# Shaping a minibinder for small ribosomal subunit protein uS11

The surface covered on the target, small ribosomal subunit protein uS11, is a set of strands bordered by loops, with aromatic, aliphatic and polar side chains on display. A 68-residue minibinder lays two helices across it.

Target sequence: MAKTPTRARKRVKKQVADGMAHIHASFNNTIVTITDRQGNALSWATAGGSGFRGSRKSTPFAAQIAAERAAEAAKEYGLKNVEVFVNGPGPGRESSIRALNAAGFRVTNITDVTPIPHNGCRPPKKRRV

Starting binder sequence: PLLSPEAERRLRITLRDFRTTLKIIARVLRSAIKIGEEEIKKKLIEFTREAVDNMIEQLEDYIEYLRQ

Predicted structure:
């Protein structure tokens, strides 16, 4: 019987039931980073790294795929509950959150942490999420 | 003024996105150092390259916008 090729068994990943998902929805890409509560990255994925190129990287669908890939990798840590922090104006904000929820995580809170530009198109700063 | 208000706004957004991306890279790098696994190193390199390539693409898109 061949051995199971789980090299991670010797270096057992810690179990993390509660964590954070940081979504950076930039103008032409979406980066999804999943961390524990201390901010240590557990998994990450990008739209570009998920096989999307050019204008396809800047779509809600590409963001969905990036979020799904990050979520799948994070499940190896036993992740169940995530608090979501969303940054940036890109088109993948909502679809990334939906994909995390669809992957089986309980999204406990969603906070928009987009920095407020002083001279440009300014998000309403009285909005608290 | 060298830049229209819209061109200035796009530049500010682009630079802010760069700053955030660099912070994400730093977070991932610090976490990978703590883990110390070779498989994590490969994933870190792939992520960093994609993030940097994307920032370069954004600059190229901005330059093309200015040429219009």
């Amino acid at each position: 019987m061949a051995k199971t090729p789980t090299r991670a068994r010797k270096r057992v990943k810690k179990q993390v039931a509660d964590g954070m998902a940081h979504i950076h929805a930039s103008f032409n890409n979406t980066i999804v980073t999943i961390t524990d509560r201390q901010g240590n990255a557990l998994s990450w994925a990008t739209a570009g790294g998920s096989g999307f190129r050019g204008s396809r990287k800047s779509t809600p669908f590409a963001a969905q795929i990036a979020a799904e890939r990050a979520a799948e990798a994070a499940k190896e840590y036993g992740l169940k509950n995530v608090e979501v922090f969303v940054n940036g104006p890109g088109p993948g904000r909502e679809s990334s959150i939906r994909a995390l929820n669809a992957a089986g995580f309980r999204v406990t809170n969603i906070t928009d942490v987009t920095p407020i530009p002083h001279n440009g198109c300014r998000p309403p700063k009285k909005r608290r999420v | 003024p060298l830049l229209s208000p819209e061109a200035e706004r796009r530049l500010r957004i682009t630079l802010r996105d760069f700053r955030t991306t660099l912070k994400i890279i730093a977070r991932v790098l610090r976490s990978a150092i703590k883990i110390g696994e070779e498989e994590i190193k490969k994933k870190l390199i792939e992520f960093t390259r994609e993030a940097v390539d994307n920032m370069i693409e954004q600059l190229e898109d901005y330059i093309e916008y200015l040429r219009q």

All structures and binding effects here are computed, not measured. Each design mutates the incumbent, the best binder so far, and is compared with it.

## 1. Positions 43 and 57

Will the target be bound less tightly after mutating lysine 43 to leucine and glutamate 57 to serine?

Prediction: Yes, far less tightly. In the incumbent's second helix, Lys43 rests against target Trp44 and hydrogen-bonds to it through the backbone, while Glu57 forms a salt bridge with target Lys57. The variant cannot be placed reliably, and neither mutation can be blamed alone.

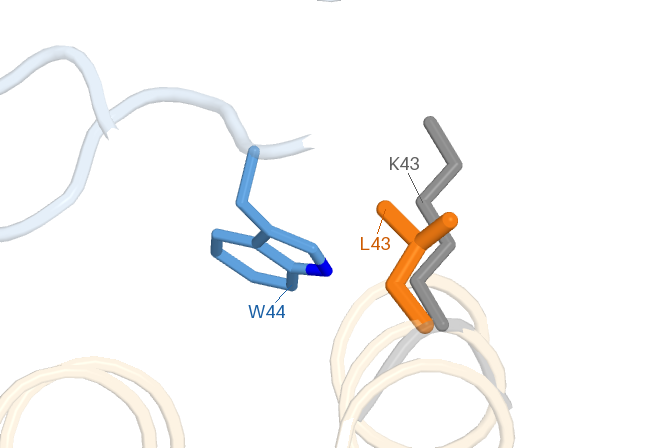
Lysine 43 to leucine, overlaid on the earlier pose beside target Trp44, with the old side chain gray, the new one orange and the target blue. Dashes in these pictures mark polar contacts in a single prediction; some don't hold up in repeat predictions, and the text doesn't count them.

## 2. Positions 35 and 58

Can isoleucine 35 to valine with glutamine 58 to lysine be regarded as beneficial for binding?

Prediction: No, the pair is highly detrimental. Binder Ile35 only grazes target Ala41, whereas Gln58 touches and hydrogen-bonds to target Asn28. Disturbing that bond may be the cost, but the mutations come together and the new pose is uncertain.

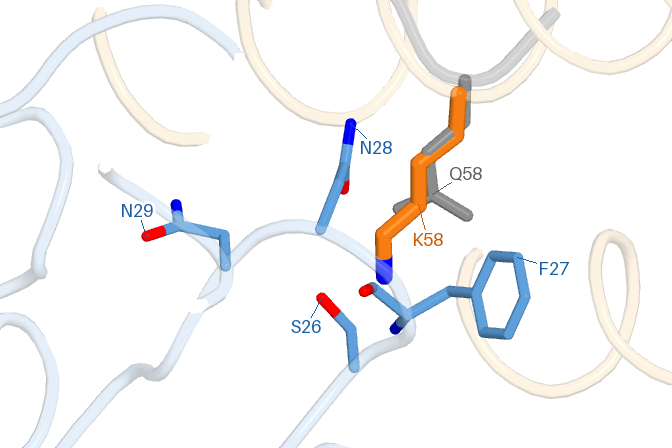
Glutamine 58 to lysine, overlaid on the earlier pose near target Ser26, Phe27, Asn28 and Asn29.

## 3. Positions 16 and 50

What do arginine 16 to proline and glutamate 50 to tyrosine do to binding?

Prediction: They weaken it greatly. Binder Arg16 lies against target Pro115, and Glu50 against target Gly49. Proline could disrupt the first helix and tyrosine could crowd the target loop, but no dependable pose emerges to support either idea.

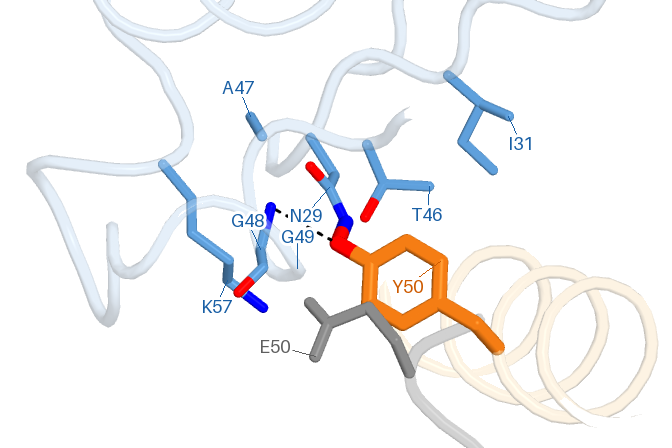
Glutamate 50 to tyrosine, with target residues including Thr46, Gly49 and Lys57.

## 4. Position 27

Will the target be bound less tightly after mutating arginine 27 to phenylalanine?

Prediction: Yes, less tightly. Arg27, on the binder's first helix, contacts target His22 and hydrogen-bonds to it. A phenyl ring cannot supply that bond, which may explain the loss, although the variant's placement is unresolved.

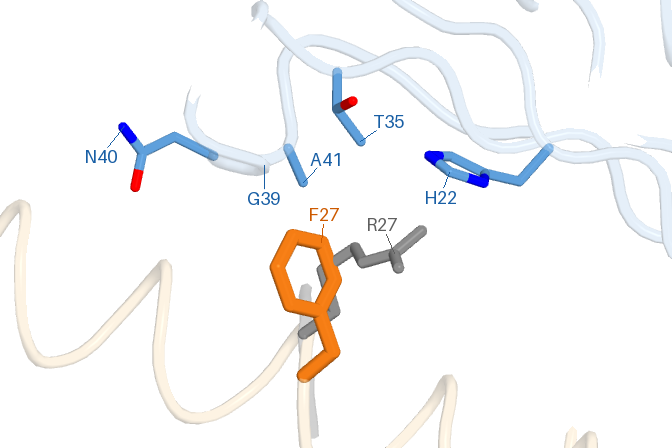
Arginine 27 to phenylalanine, near target His22, Thr35, Gly39, Asn40 and Ala41.

## 5. Position 44

Can leucine 44 to alanine be regarded as beneficial for engaging the target?

Prediction: Yes, it is highly beneficial. Leu44, on the binder's second helix, hardly reaches target Trp44, yet the smaller alanine sits against it. A methyl group probably lets the helix settle more comfortably beside the bulky ring. The gain comes even though binder Ser31 loses its packing with target Asn40, and binder Lys43 with Trp44. This design becomes the incumbent.

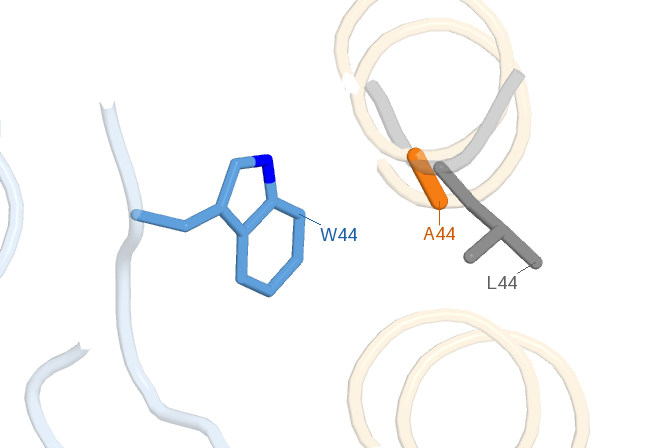
Leucine 44 to alanine, beside target Trp44.

## 6. Position 27

What does arginine 27 to asparagine do to binding?

Prediction: It strengthens binding. In the current incumbent, Arg27 hydrogen-bonds to the backbone of target Gly39. Asparagine keeps that bond, adds one to the backbone of target Ala41, and nestles against Asn40 and Ala41. Its short amide, both donor and acceptor, seems well matched to this loop. Asn27 is carried forward with Ala44.

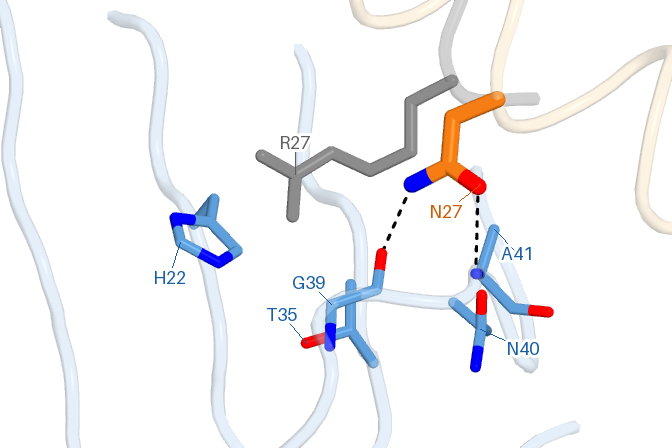
Arginine 27 to asparagine, near target His22, Thr35, Gly39, Asn40 and Ala41.

## 7. Position 43

Will the target be bound less tightly after mutating lysine 43 to isoleucine?

Prediction: Yes, less tightly. Binder Lys43 now only brushes target Trp44. Isoleucine makes fuller contact, and binder Gln58 gains a hydrogen bond to target Asn28, so the contacts do not explain the decline.

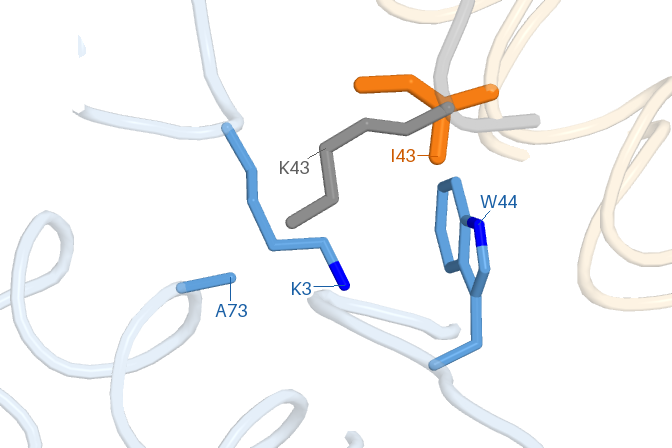
Lysine 43 to isoleucine, with target Lys3, Trp44 and Ala73.

## 8. Positions 35 and 36

Can isoleucine 35 to arginine with glycine 36 to aspartate be considered beneficial?

Prediction: No, the pair is inconsequential for binding. Binder Ile35 skims target Tyr77, while arginine leans on that ring and hydrogen-bonds to both Tyr77 and the backbone of target Leu42. Position 36, in the binder's loop, makes no lasting contact either way. The new bonds may only repay the cost of shedding water, and the incumbent stays.

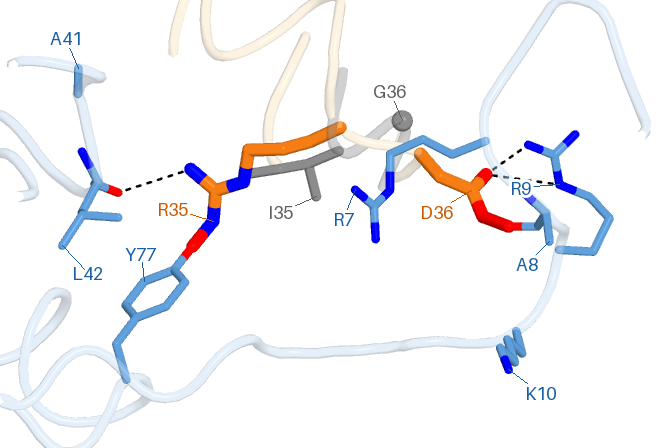
Isoleucine 35 to arginine and glycine 36 to aspartate, with target residues including Ala41, Leu42 and Tyr77.

## 9. Position 50

What does glutamate 50 to arginine do to binding?

Prediction: Nothing notable; binding holds steady. Binder Glu50 rests on target Gly49, whereas arginine lightly touches target Thr46, Gly48 and Gly49. Charge at this position appears to matter little, and Glu50 is retained.

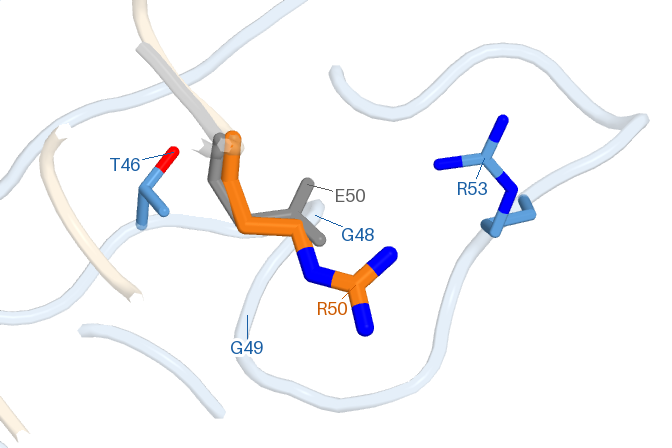
Glutamate 50 to arginine, near target Thr46, Gly48, Gly49 and Arg53.

## 10. Position 43

Will the target be bound less tightly after mutating lysine 43 to methionine?

Prediction: No, about equally tightly. Both side chains graze target Trp44, and a new salt bridge from binder Glu50 to target Arg53 brings no net gain. Since methionine is tolerated and isoleucine is not, a flexible, unbranched shape may matter more here than charge. Lys43 stays.

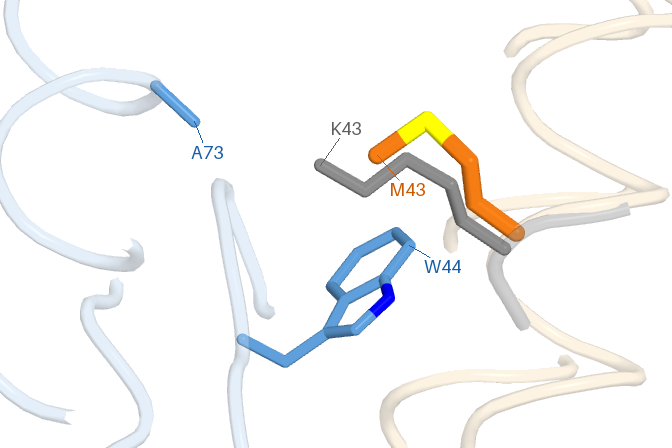
Lysine 43 to methionine, with target Trp44 and Ala73.

## 11. Position 33

Can isoleucine 33 to tyrosine be regarded as beneficial for binding?

Prediction: No, it is inconsequential. Neither side chain keeps contact with the target from this spot on the first helix, so the ring presumably has nothing to engage. The mutation is not kept.

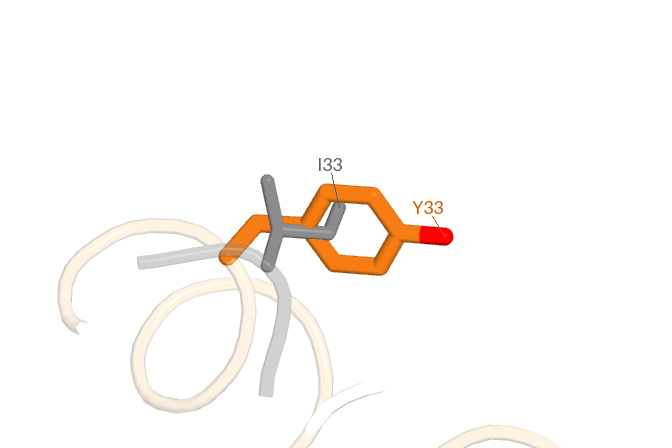
Isoleucine 33 to tyrosine, with no target residue close enough to draw.

## 12. Position 27

What does asparagine 27 to serine do to binding?

Prediction: It weakens binding. Binder Asn27 hydrogen-bonds to the backbone of target Gly39 and Ala41 and fits against Asn40 and Ala41. Serine manages only a faint touch on Gly39. Although polar, it is probably too short to bond with the loop.

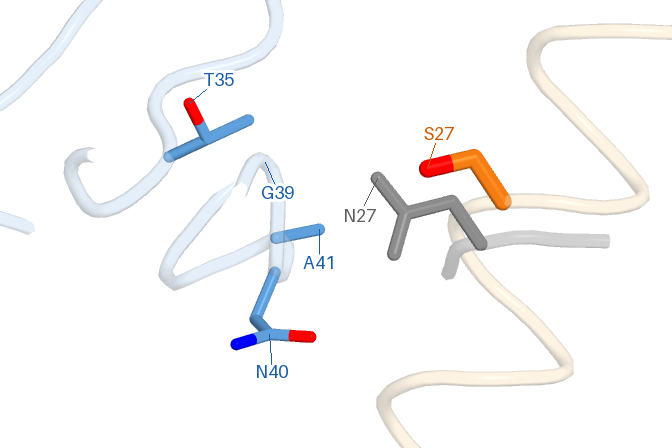
Asparagine 27 to serine, near target Thr35, Gly39, Asn40 and Ala41.

## 13. Position 47

Will the target be bound less tightly after mutating phenylalanine 47 to glycine?

Prediction: Yes, less tightly. From the second helix, Phe47 covers target Ile31, Trp44, Ala45 and Thr46, whereas glycine scarcely meets Trp44. The pose shifts: binder Ile40 and Ala44 lose their hold on Trp44, binder Ile24 moves against it, and binder Ser31 and Lys34 settle on target Asn40. These contacts apparently cannot replace a large ring spread over the strands, and glycine may also loosen the helix.

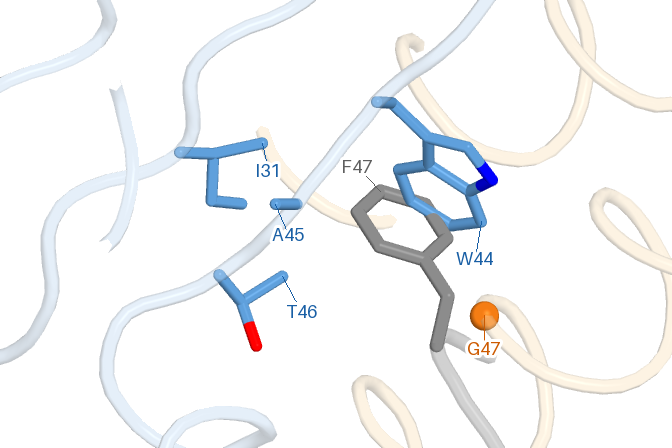
Phenylalanine 47 to glycine, with target Ile31, Trp44, Ala45 and Thr46.

## 14. Position 57

Can glutamate 57 to lysine be regarded as beneficial for engaging the target?

Prediction: No, it makes little difference. The salt bridge from binder Glu57 to target Lys57 disappears, and the new lysine finds no stable partner. The bridge seems to contribute little, as is common for ion pairs exposed to water. The incumbent keeps Glu57.

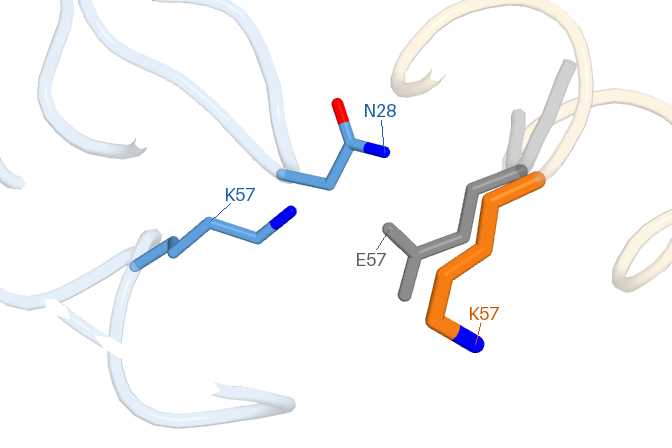
Glutamate 57 to lysine, near target Asn28 and Lys57.

## 15. Position 27

What does asparagine 27 to tyrosine do to binding?

Prediction: It weakens binding greatly. Tyrosine still hydrogen-bonds to the backbone of target Gly39 and lies against Thr35 and Gly39, but gives up asparagine's contacts with target Asn40 and Ala41. Together with the phenylalanine result, this suggests that a rigid aromatic ring fits poorly beside the loop.

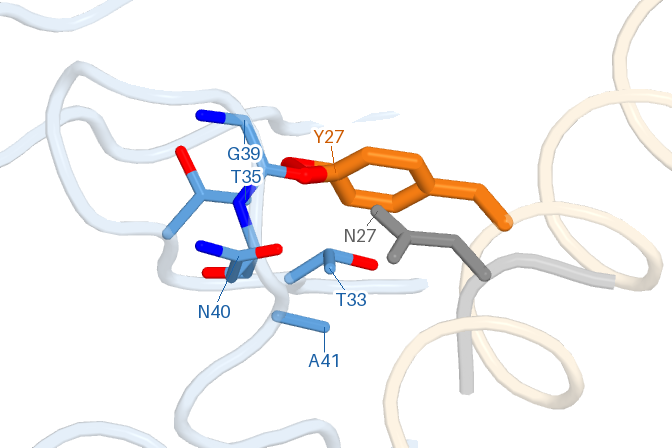
Asparagine 27 to tyrosine, near target Thr35, Gly39, Asn40 and Ala41.

## 16. Positions 51 and 58

Will the target be bound less tightly after mutating alanine 51 to asparagine and glutamine 58 to arginine?

Prediction: No, more tightly. On the second helix, Ala51 has no regular target contact, while asparagine brushes target Asn29, Ile31 and Thr46. Binder Gln58 rests against target Asn28, and arginine adds a hydrogen bond to that contact. Both polar groups could help, but their contributions are not separated. The pair joins the incumbent.

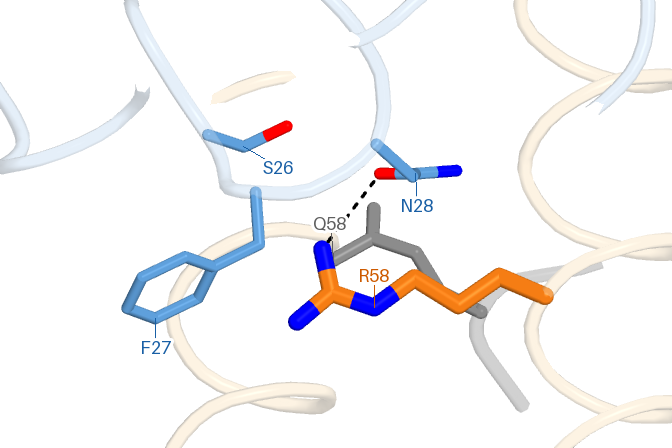
Glutamine 58 to arginine, near target Ser26, Phe27 and Asn28.

## 17. Position 27

Can asparagine 27 to serine be considered beneficial in this incumbent?

Prediction: No, it is detrimental to binding. Here binder Asn27 hydrogen-bonds only to the backbone of target Gly39, and serine again makes just a glancing contact with that residue. The repeated loss supports the idea that reach matters.

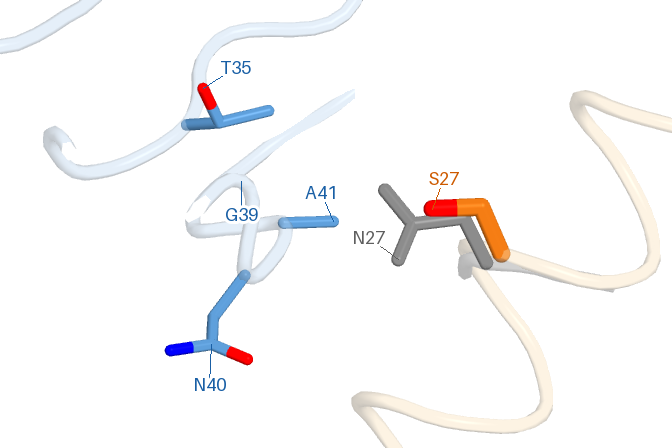
Asparagine 27 to serine, beside target Thr35, Gly39, Asn40 and Ala41.

## 18. Position 43

What does lysine 43 to isoleucine do to binding in this incumbent?

Prediction: It weakens binding greatly. Binder Lys43 only skims target Trp44, yet the isoleucine variant has no trustworthy pose. So light a contact does not explain the loss, though the result fits a preference for unbranched side chains.

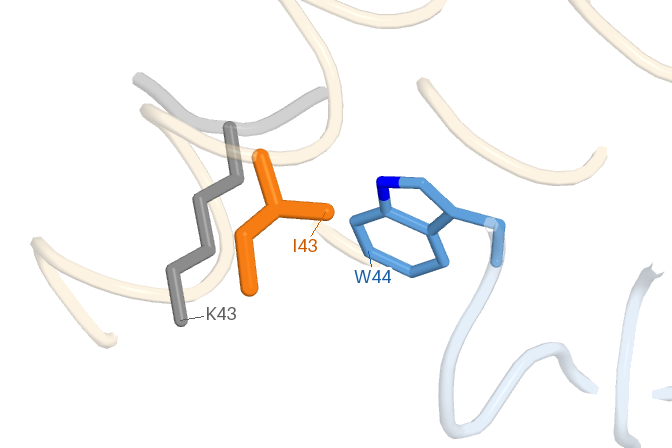
Lysine 43 to isoleucine, overlaid on the earlier pose beside target Trp44.

## What this target wants from a binder

Design 16 is the best overall, with a confidently modelled interface and far better predicted binding than the start. It carries leucine 44 to alanine, arginine 27 to asparagine, alanine 51 to asparagine and glutamine 58 to arginine.

Final binder sequence: PLLSPEAERRLRITLRDFRTTLKIIANVLRSAIKIGEEEIKKKAIEFTRENVDNMIERLEDYIEYLRQ

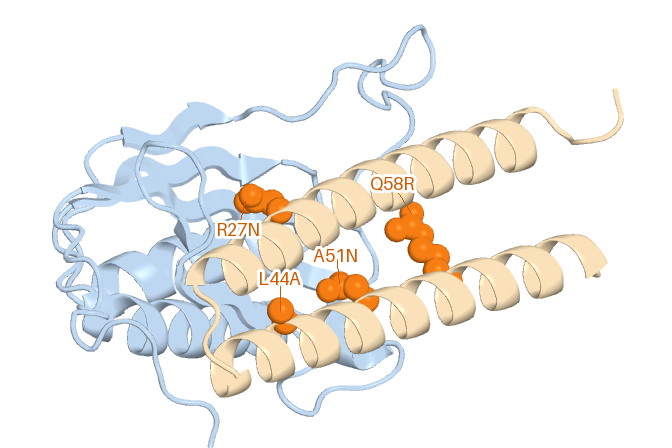
The whole final complex, with the target pale blue, the binder pale orange and the side chains that differ from the start as orange spheres.

The predictions favor a closely fitted hydrophobic center: a large ring, Phe47, over target Ile31, Trp44 and Thr46, and a small side chain, Ala44, against Trp44. Binder Val28 and Ile40 also meet that tryptophan, while Asp17, Thr20, Thr21 and Ile24 cover the patch around target His24 and Ile31, although none of these is varied.

At the target's loops, the predictions favor polar groups with suitable reach: binder Asn27 for the backbone of target Gly39, and Arg58 for target Asn28, tested only together with Asn51. Binder position 43 does best with an unbranched chain such as lysine or methionine.

They disfavor aromatic rings or serine at binder position 27, isoleucine at 43, leucine at 44 and glycine at 47. Charge reversal at 50 or 57 is tolerated, as are the tyrosine at 33 and the arginine and aspartate at 35 and 36, but none brings a predicted gain.